Nanobody mutations against a TACK group DNA topoisomerase I

The surface that this nanobody covers on DNA topoisomerase I from the TACK group is made of short helices and the loops between them. It mixes aromatic and aliphatic side chains with lysines and glutamates. The sequence used here may be just one domain of the enzyme.

Target sequence: MKCRICNREALEKYCELHEKAYRNIVQKYDSWKRAMDVSWKEYLNEIAKNPYTGSWAKEVAEQLLKNEDR

Starting nanobody: EVQLVESGGGLVQPGGSLTLSCAASGFPVSDATMAWYRQAPGKKRELVAGILILGGTYYMDSVKGRFTISRDNAKNSVYLQMNSLRAEDTAVYYCAAGRNILYGEFNYWGQGTLVTVSS

The two are predicted to dock like this:
């Protein structure tokens, strides 16, 4: 099956590189929610707007925001 | 080179006010999550206030209504307005920036500025 973002083969939702970024985003969310009480949507927007976010993570965050899914 | 330089600390009586400043260099403050932490002698460092890139703010419960975090993009600075100060607010206050959100909450820290609240 194809990655939701690119033409590479997907392991589940995303290719290997976007899947690694997705898992990191999910893993870090609990820590940020505890520290700053951010919602999932606010968190994804913070990731997408931060210019130091790597391209793989930024693309996943933008894709999740566009689909309004987890 | 990234630097965060705090200023504005000092000695103040209970009920008084101080404004802490954090001047940032090497990045725009509008591009990072910014926060103030404090550490009293013998205690763990604690998050006091934070401001997100998109403008959301957070305050620890004991400072809500007394402290205000703000950001001035033109001066590339972050402020902590502290009102109605109490002895328990005595601490070294640190400015922190979260420029790499996925590797840690905050990657850059200043040296700290001392706030002493006593009679």
């Amino acid at each position: 099956m194809k990655c939701r973002i690119c033409n590479r083969e997907a392991l589940e939702k995303y290719c290997e590189l976007h899947e690694k970024a997705y898992r990191n985003i999910v893993q870090k969310y609990d820590s940020w929610k505890r520290a700053m009480d951010v919602s999932w949507k606010e968190y994804l927007n913070e990731i997408a707007k931060n210019p130091y976010t790597g391209s793989w993570a930024k693309e996943v965050a933008e894709q999740l925001l566009k689909n309004e899914d987890r | 080179e990234v630097q965060l330089v705090e200023s504005g600390g000092g000695l103040v009586q209970p009920g008084g006010s101080l404004t802490l400043s954090c001047a940032a260099s090497g990045f725009p403050v509008s591009d990072a999550t910014m926060a103030w932490y404090r550490q009293a002698p013998g205690k763990k460092r604690e998050l006091v206030a934070g401001i997100l890139i998109l403008g959301g703010t957070y305050y620890m419960d004991s400072v809500k209504g007394r402290f205000t975090i703000s950001r001035d993009n033109a001066k590339n600075s972050v402020y902590l307005q502290m009102n109605s100060l109490r002895a328990e607010d005595t601490a070294v206050y640190y400015c922190a920036a979260g420029r790499n959100i996925l590797y840690g909450e905050f990657n850059y820290w200043g040296q700290g500025t001392l706030v002493t609240v006593s009679s």

Nothing here is measured in a lab: the structures are computed, and each effect is judged from the predicted interface. Residues are numbered sequentially along each chain, not by an antibody scheme. Each mutant is made from, and compared with, the best design so far, called the parent. The first parent is the starting nanobody, which cannot be placed on the target with confidence.

R99Y, in CDR3, ranks lower than the parent. It trades a flexible, positively charged side chain for an aromatic ring, but neither design docks reliably, so there are no contacts to explain the loss.

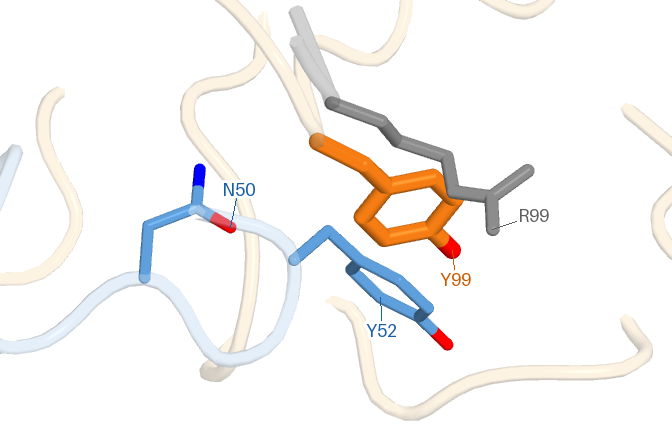
R99Y is shown with target Asn50 and Tyr52, with the old side chain in gray, the new one in orange and target residues in blue. Here and below, any dashes link polar atoms that lie close in one sampled model; a bond that most other predictions lack is treated as absent in the text.

R99Q ranks about level with the parent and is not kept. This mutant does have a readable pose, in which binder Gln99 makes a backbone hydrogen bond with target Asn50 and rests against target Tyr52. A long, neutral, polar side chain seems to serve about as well as arginine here.

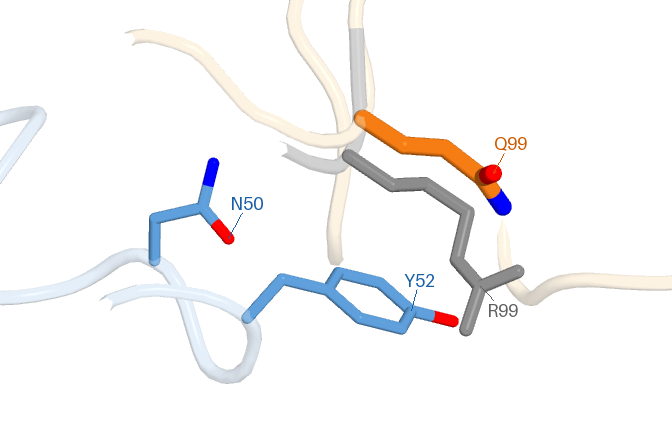
R99Q is shown with target Asn50 and Tyr52.

Y58G, in CDR2, is expected to hurt. It removes the whole side chain and frees the backbone, but with both poses uncertain, the loss cannot be traced to a contact.

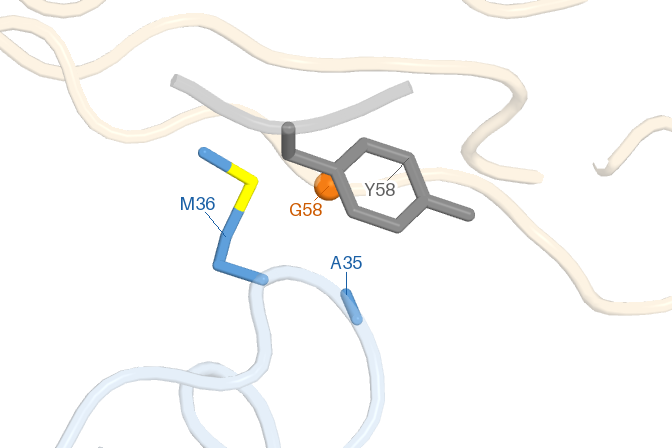
Y58G is shown with target Ala35 and Met36.

G50D, also in CDR2, is a predicted loss. A carboxylate may be hard to accommodate where there was no side chain, although neither design offers a dependable pose to support that idea.

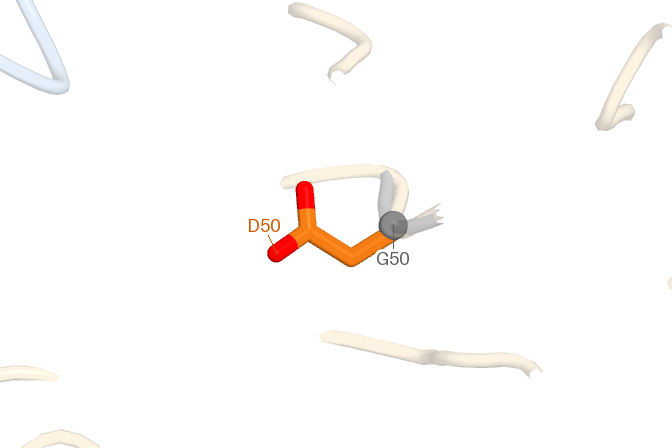
G50D is shown with the old binder laid onto the new pose and no target residue close enough to draw.

I53V outperforms the parent in silico and is carried forward. The CDR2 side chain stays branched and hydrophobic but is one carbon shorter, and the previously uncertain complex now has a defined pose, with a backbone hydrogen bond between binder Val53 and target Glu46. The smaller side chain may let the loop backbone approach more closely.

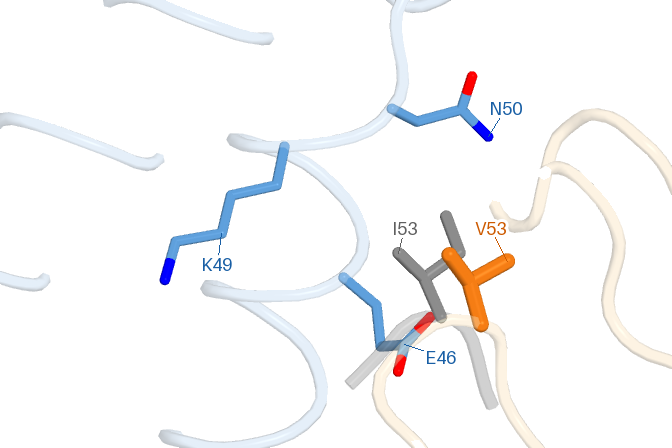
I53V is shown with target Glu46, Lys49 and Asn50.

Y58T leaves the ranking essentially unchanged, and the parent keeps Tyr58. Threonine lies against target Met36 as tyrosine does, and binder Asp31 picks up contact with target Tyr52. In this parent, the aromatic ring appears dispensable.

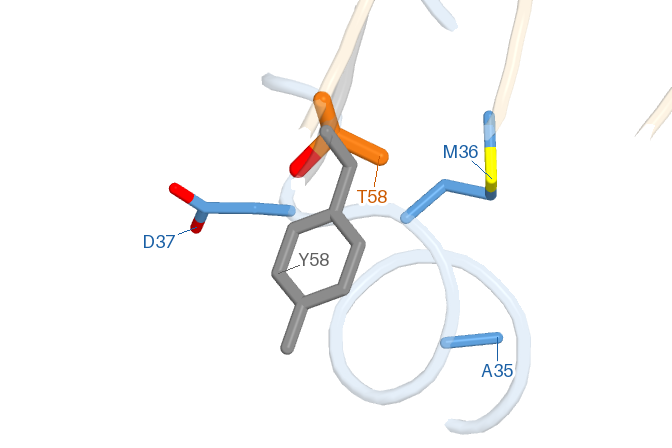
Y58T is shown with target Ala35, Met36 and Asp37.

G56M is a large predicted loss. In the parent, Gly56 of CDR2 only grazes target Glu42, and with methionine there the binder no longer has a trustworthy placement. The loop may lack room for a side chain, or it may need a backbone shape that glycine adopts easily.

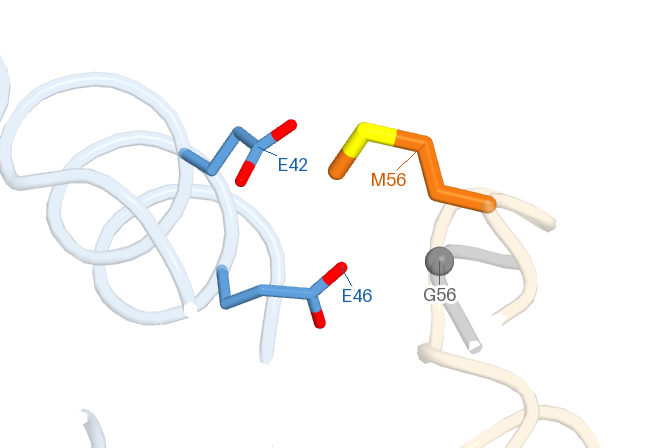
G56M is shown with target Glu42 and Glu46.

N100D, in CDR3, is predicted to be neutral and is set aside. Binder Asn100 brushes target Asn50 and Tyr52, and the similarly shaped aspartate does the same while just reaching target Thr53. Binder Asp31 gains packing with target Pro51 and Tyr52, and binder Glu105 a hydrogen bond to target Ser31, yet these additions bring no net benefit.

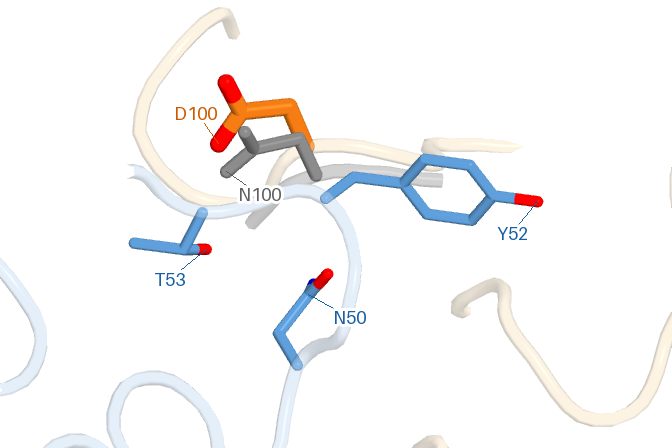
N100D is shown with target Asn50, Tyr52 and Thr53.

Y103D ranks higher and joins I53V in the parent. Tyr103 of CDR3 has no lasting contact with the target, whereas aspartate lightly touches target Lys28, and neighbouring binder Leu102 gains a backbone hydrogen bond with that lysine. Attraction between opposite charges may help position the loop, though no salt bridge is seen.

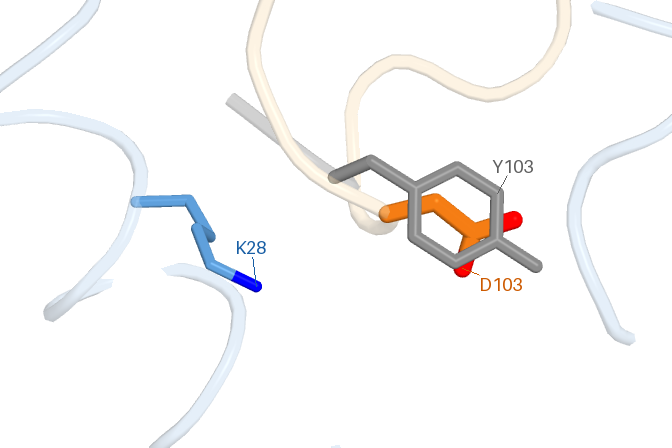
Y103D is shown with target Lys28.

T33I, in CDR1, is a predicted gain and is kept. Both side chains sit against target Trp32 and Met36, but isoleucine is larger and has no hydroxyl, which probably suits these nonpolar partners better. The contacts also shift elsewhere: binder Asp31, Ile101 and Leu102 now meet target Pro51, Glu46 and Thr53, respectively. Binder Leu102 gives up its packing against target Lys28, and binder Glu105 leaves target Trp32.

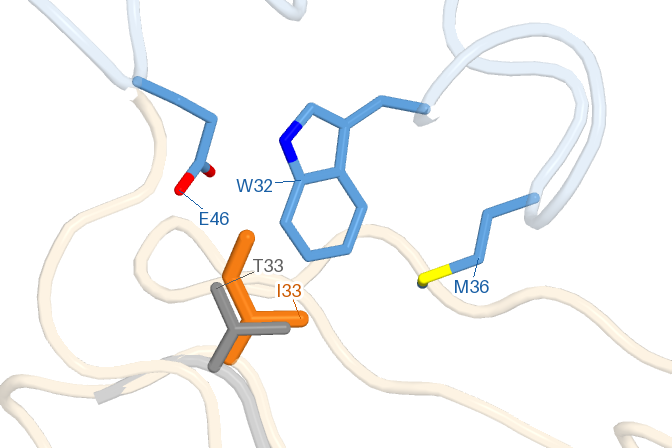
T33I is shown with target Trp32, Met36 and Glu46.

Y58L ranks far lower than this new parent. Leucine keeps the contact with target Met36, so the visible changes lie elsewhere. Binder Asp31 and Asn100 come away from target Tyr52, and Asn100 loses its hydrogen bond to that residue's backbone. Meanwhile binder Glu105 settles against target Trp32 and Ala35, and binder Phe106 against target Met36. This suggests a shift toward the helix at the expense of the target's Tyr52 loop.

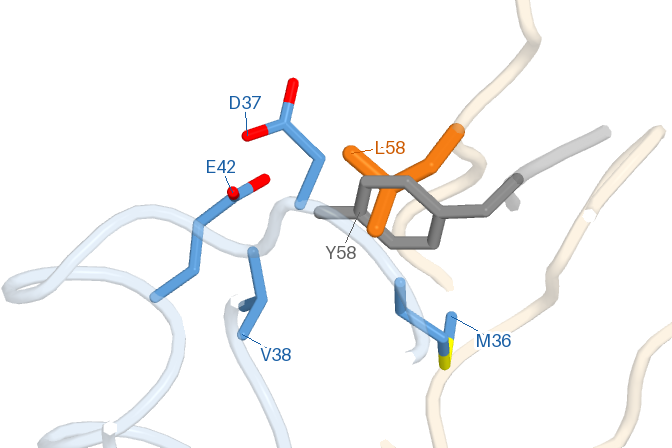
Y58L is shown with target Met36, Asp37, Val38 and Glu42.

L102I underperforms in silico. Leu102 of CDR3 nestles among target Ile25, Ile47 and Thr53 and makes a backbone hydrogen bond with target Lys28. Isoleucine keeps only Ile47 of these partners and bonds through the backbone with target Asn24 instead. Target Tyr52 also loses its hydrogen bond from binder Arg99 and its packing with binder Asn100. The two side chains are isomers, so the likely cause is shape, since isoleucine branches closer to the backbone.

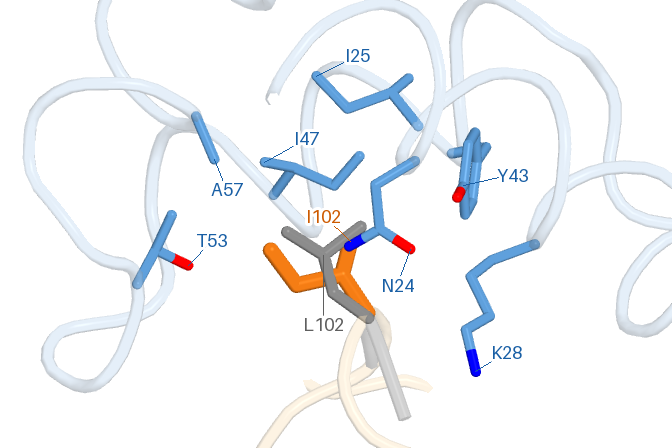
L102I is shown with target residues including Asn24, Ile25, Lys28, Ile47 and Thr53.

With Y58F, the design ranks lower. The ring still covers target Met36, but binder Asn100 loses its hydrogen bond and packing with target Tyr52, and binder Leu102 parts from target Thr53. Tyrosine and the tolerated threonine share a hydroxyl that glycine, leucine and phenylalanine lack, so that group may matter. The inference is tentative, because no partner for the hydroxyl is identified and the mutants come from different parents.

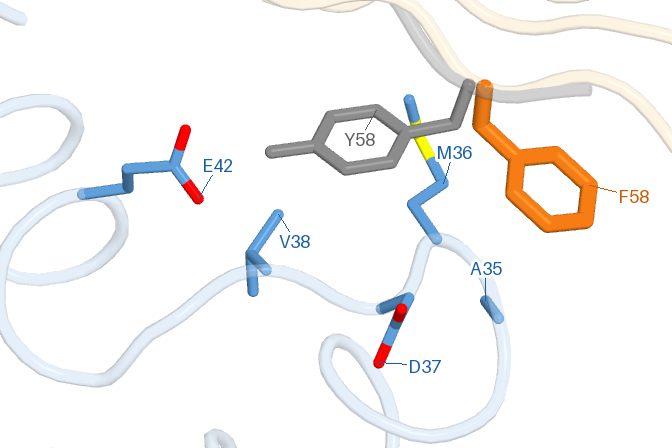
Y58F is shown with target Ala35, Met36, Asp37, Val38 and Glu42.

R99G is expected to hurt badly. Binder Arg99 lies against target Tyr52, hydrogen bonds to it, and makes a backbone hydrogen bond with target Asn50. Glycine holds none of these contacts, and binder Leu102 also loses target Thr53. Taken with the glutamine and tyrosine mutants of the starting design, this points to a preference for a long, flexible, polar side chain.

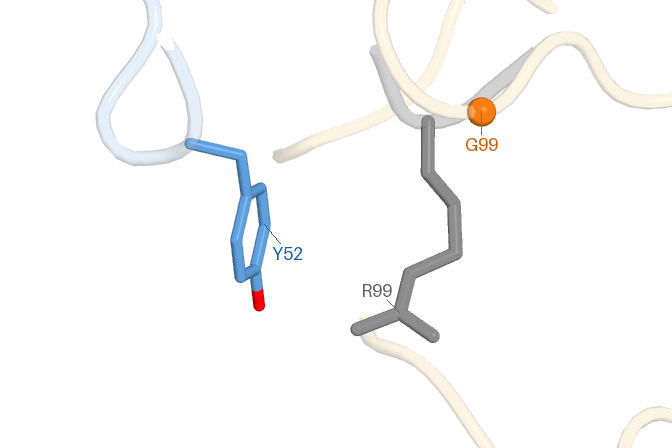
R99G is shown with target Tyr52.

G104I, in CDR3, gives a predicted loss. Glycine skims target Lys28, Ser31 and Trp32, while isoleucine presses against Lys28 alone. Binder Asn100 loses its hydrogen bond and packing with target Tyr52, and binder Leu102 no longer reaches target Thr53. The added bulk may win a local contact by displacing the rest of the loop.

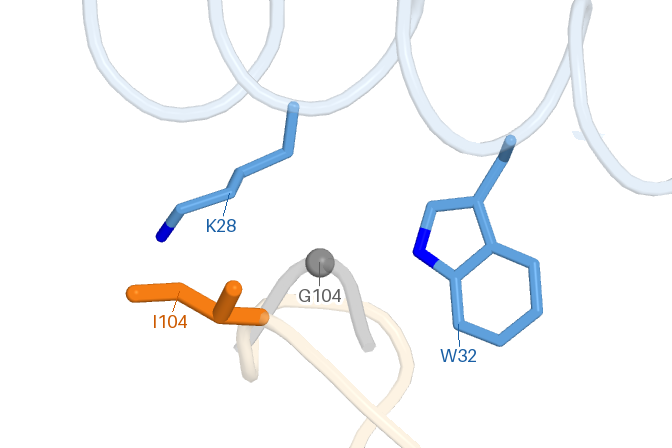
G104I is shown with target Lys28 and Trp32.

G98V is expected to help, and this mutant becomes the parent. Gly98, at the start of CDR3, makes no consistent target contact, whereas valine reaches target Trp32. Binder Asn100 adds packing with target Thr53, although binder Asp31 leaves target Pro51 and binder Arg99 loses its hydrogen bond to target Tyr52. Covering more of the tryptophan, and perhaps stiffening the loop base, seems to outweigh those losses.

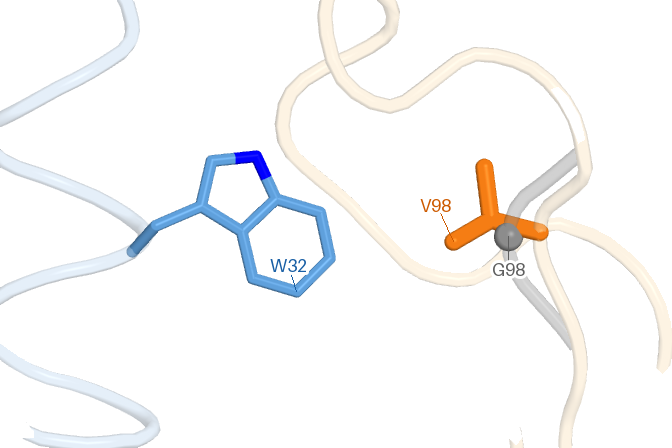
G98V is shown with target Trp32.

D103G underperforms the parent in silico, so Asp103 stays. The light contact with target Lys28 disappears, as does the hydrogen bond from binder Asn100 to the backbone of target Tyr52. New packing of binder Asp31 with target Pro51, and of binder framework Leu47 with target Ala35, does not compensate. Since aspartate ranks above both tyrosine and glycine, its charge probably contributes more than its smaller size does.

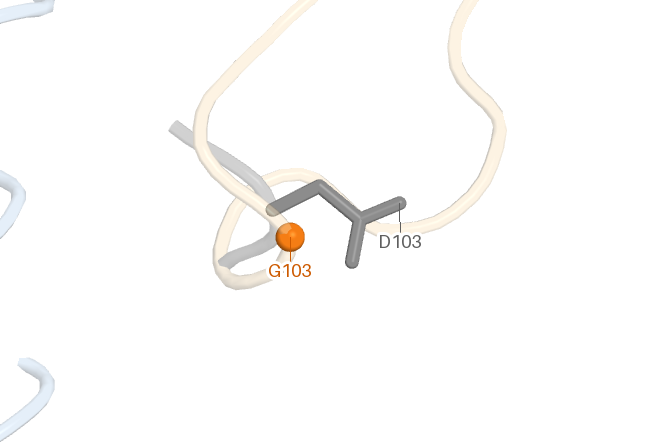
D103G is shown with no target residue close enough to draw.

The best design overall carries T33I, I53V, G98V and Y103D. It ranks far higher than the starting nanobody, and its interface is predicted with confidence.

Final nanobody: EVQLVESGGGLVQPGGSLTLSCAASGFPVSDAIMAWYRQAPGKKRELVAGILVLGGTYYMDSVKGRFTISRDNAKNSVYLQMNSLRAEDTAVYYCAAVRNILDGEFNYWGQGTLVTVSS

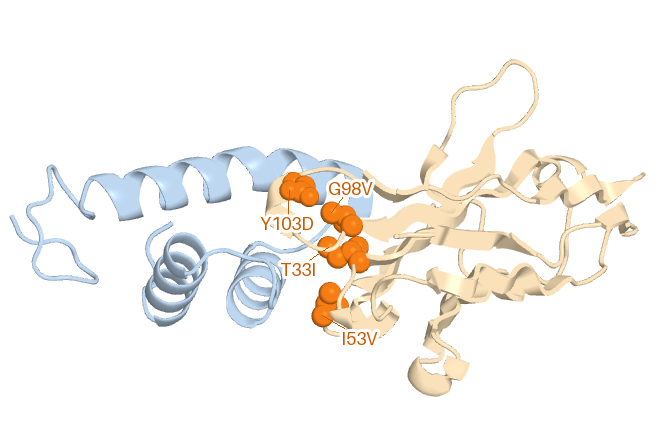
The whole final complex is shown with the target in pale blue, the binder in pale orange and the side chains that differ from the start as orange spheres.

The predictions favor a binder that covers target Trp32 and Met36 with nonpolar side chains. Binder Ile33 touches both, while Val98, Ile101 and Phe106 gather around the tryptophan, and Leu52 and Tyr58 around the methionine. Binder Ile101 also reaches target Tyr43, Glu46 and Ile47. Next to it, at position 102, leucine is preferred to isoleucine against target Ile25, Ile47 and Thr53. In CDR2, binder Val53 and Leu54 make backbone hydrogen bonds with target Glu46. The roles of binder Leu52, Leu54, Ile101 and Phe106 rest on modelled contacts alone, as none is mutated here.

Around that core, the predictions favor a long, flexible, polar residue at binder position 99 and asparagine or aspartate at 100, facing the target loop from Asn50 to Thr53. They also favor aspartate at binder position 103, near target Lys28, and tyrosine or possibly threonine at 58. They disfavor bulk at binder Gly56 and Gly104, aspartate at 50, glycine or tyrosine at 99 and 103, and glycine, leucine or phenylalanine at 58. Many lower-ranking mutants loosen the hold of binder Asn100 on target Tyr52, even from a distance, so that contact is worth checking after any mutation.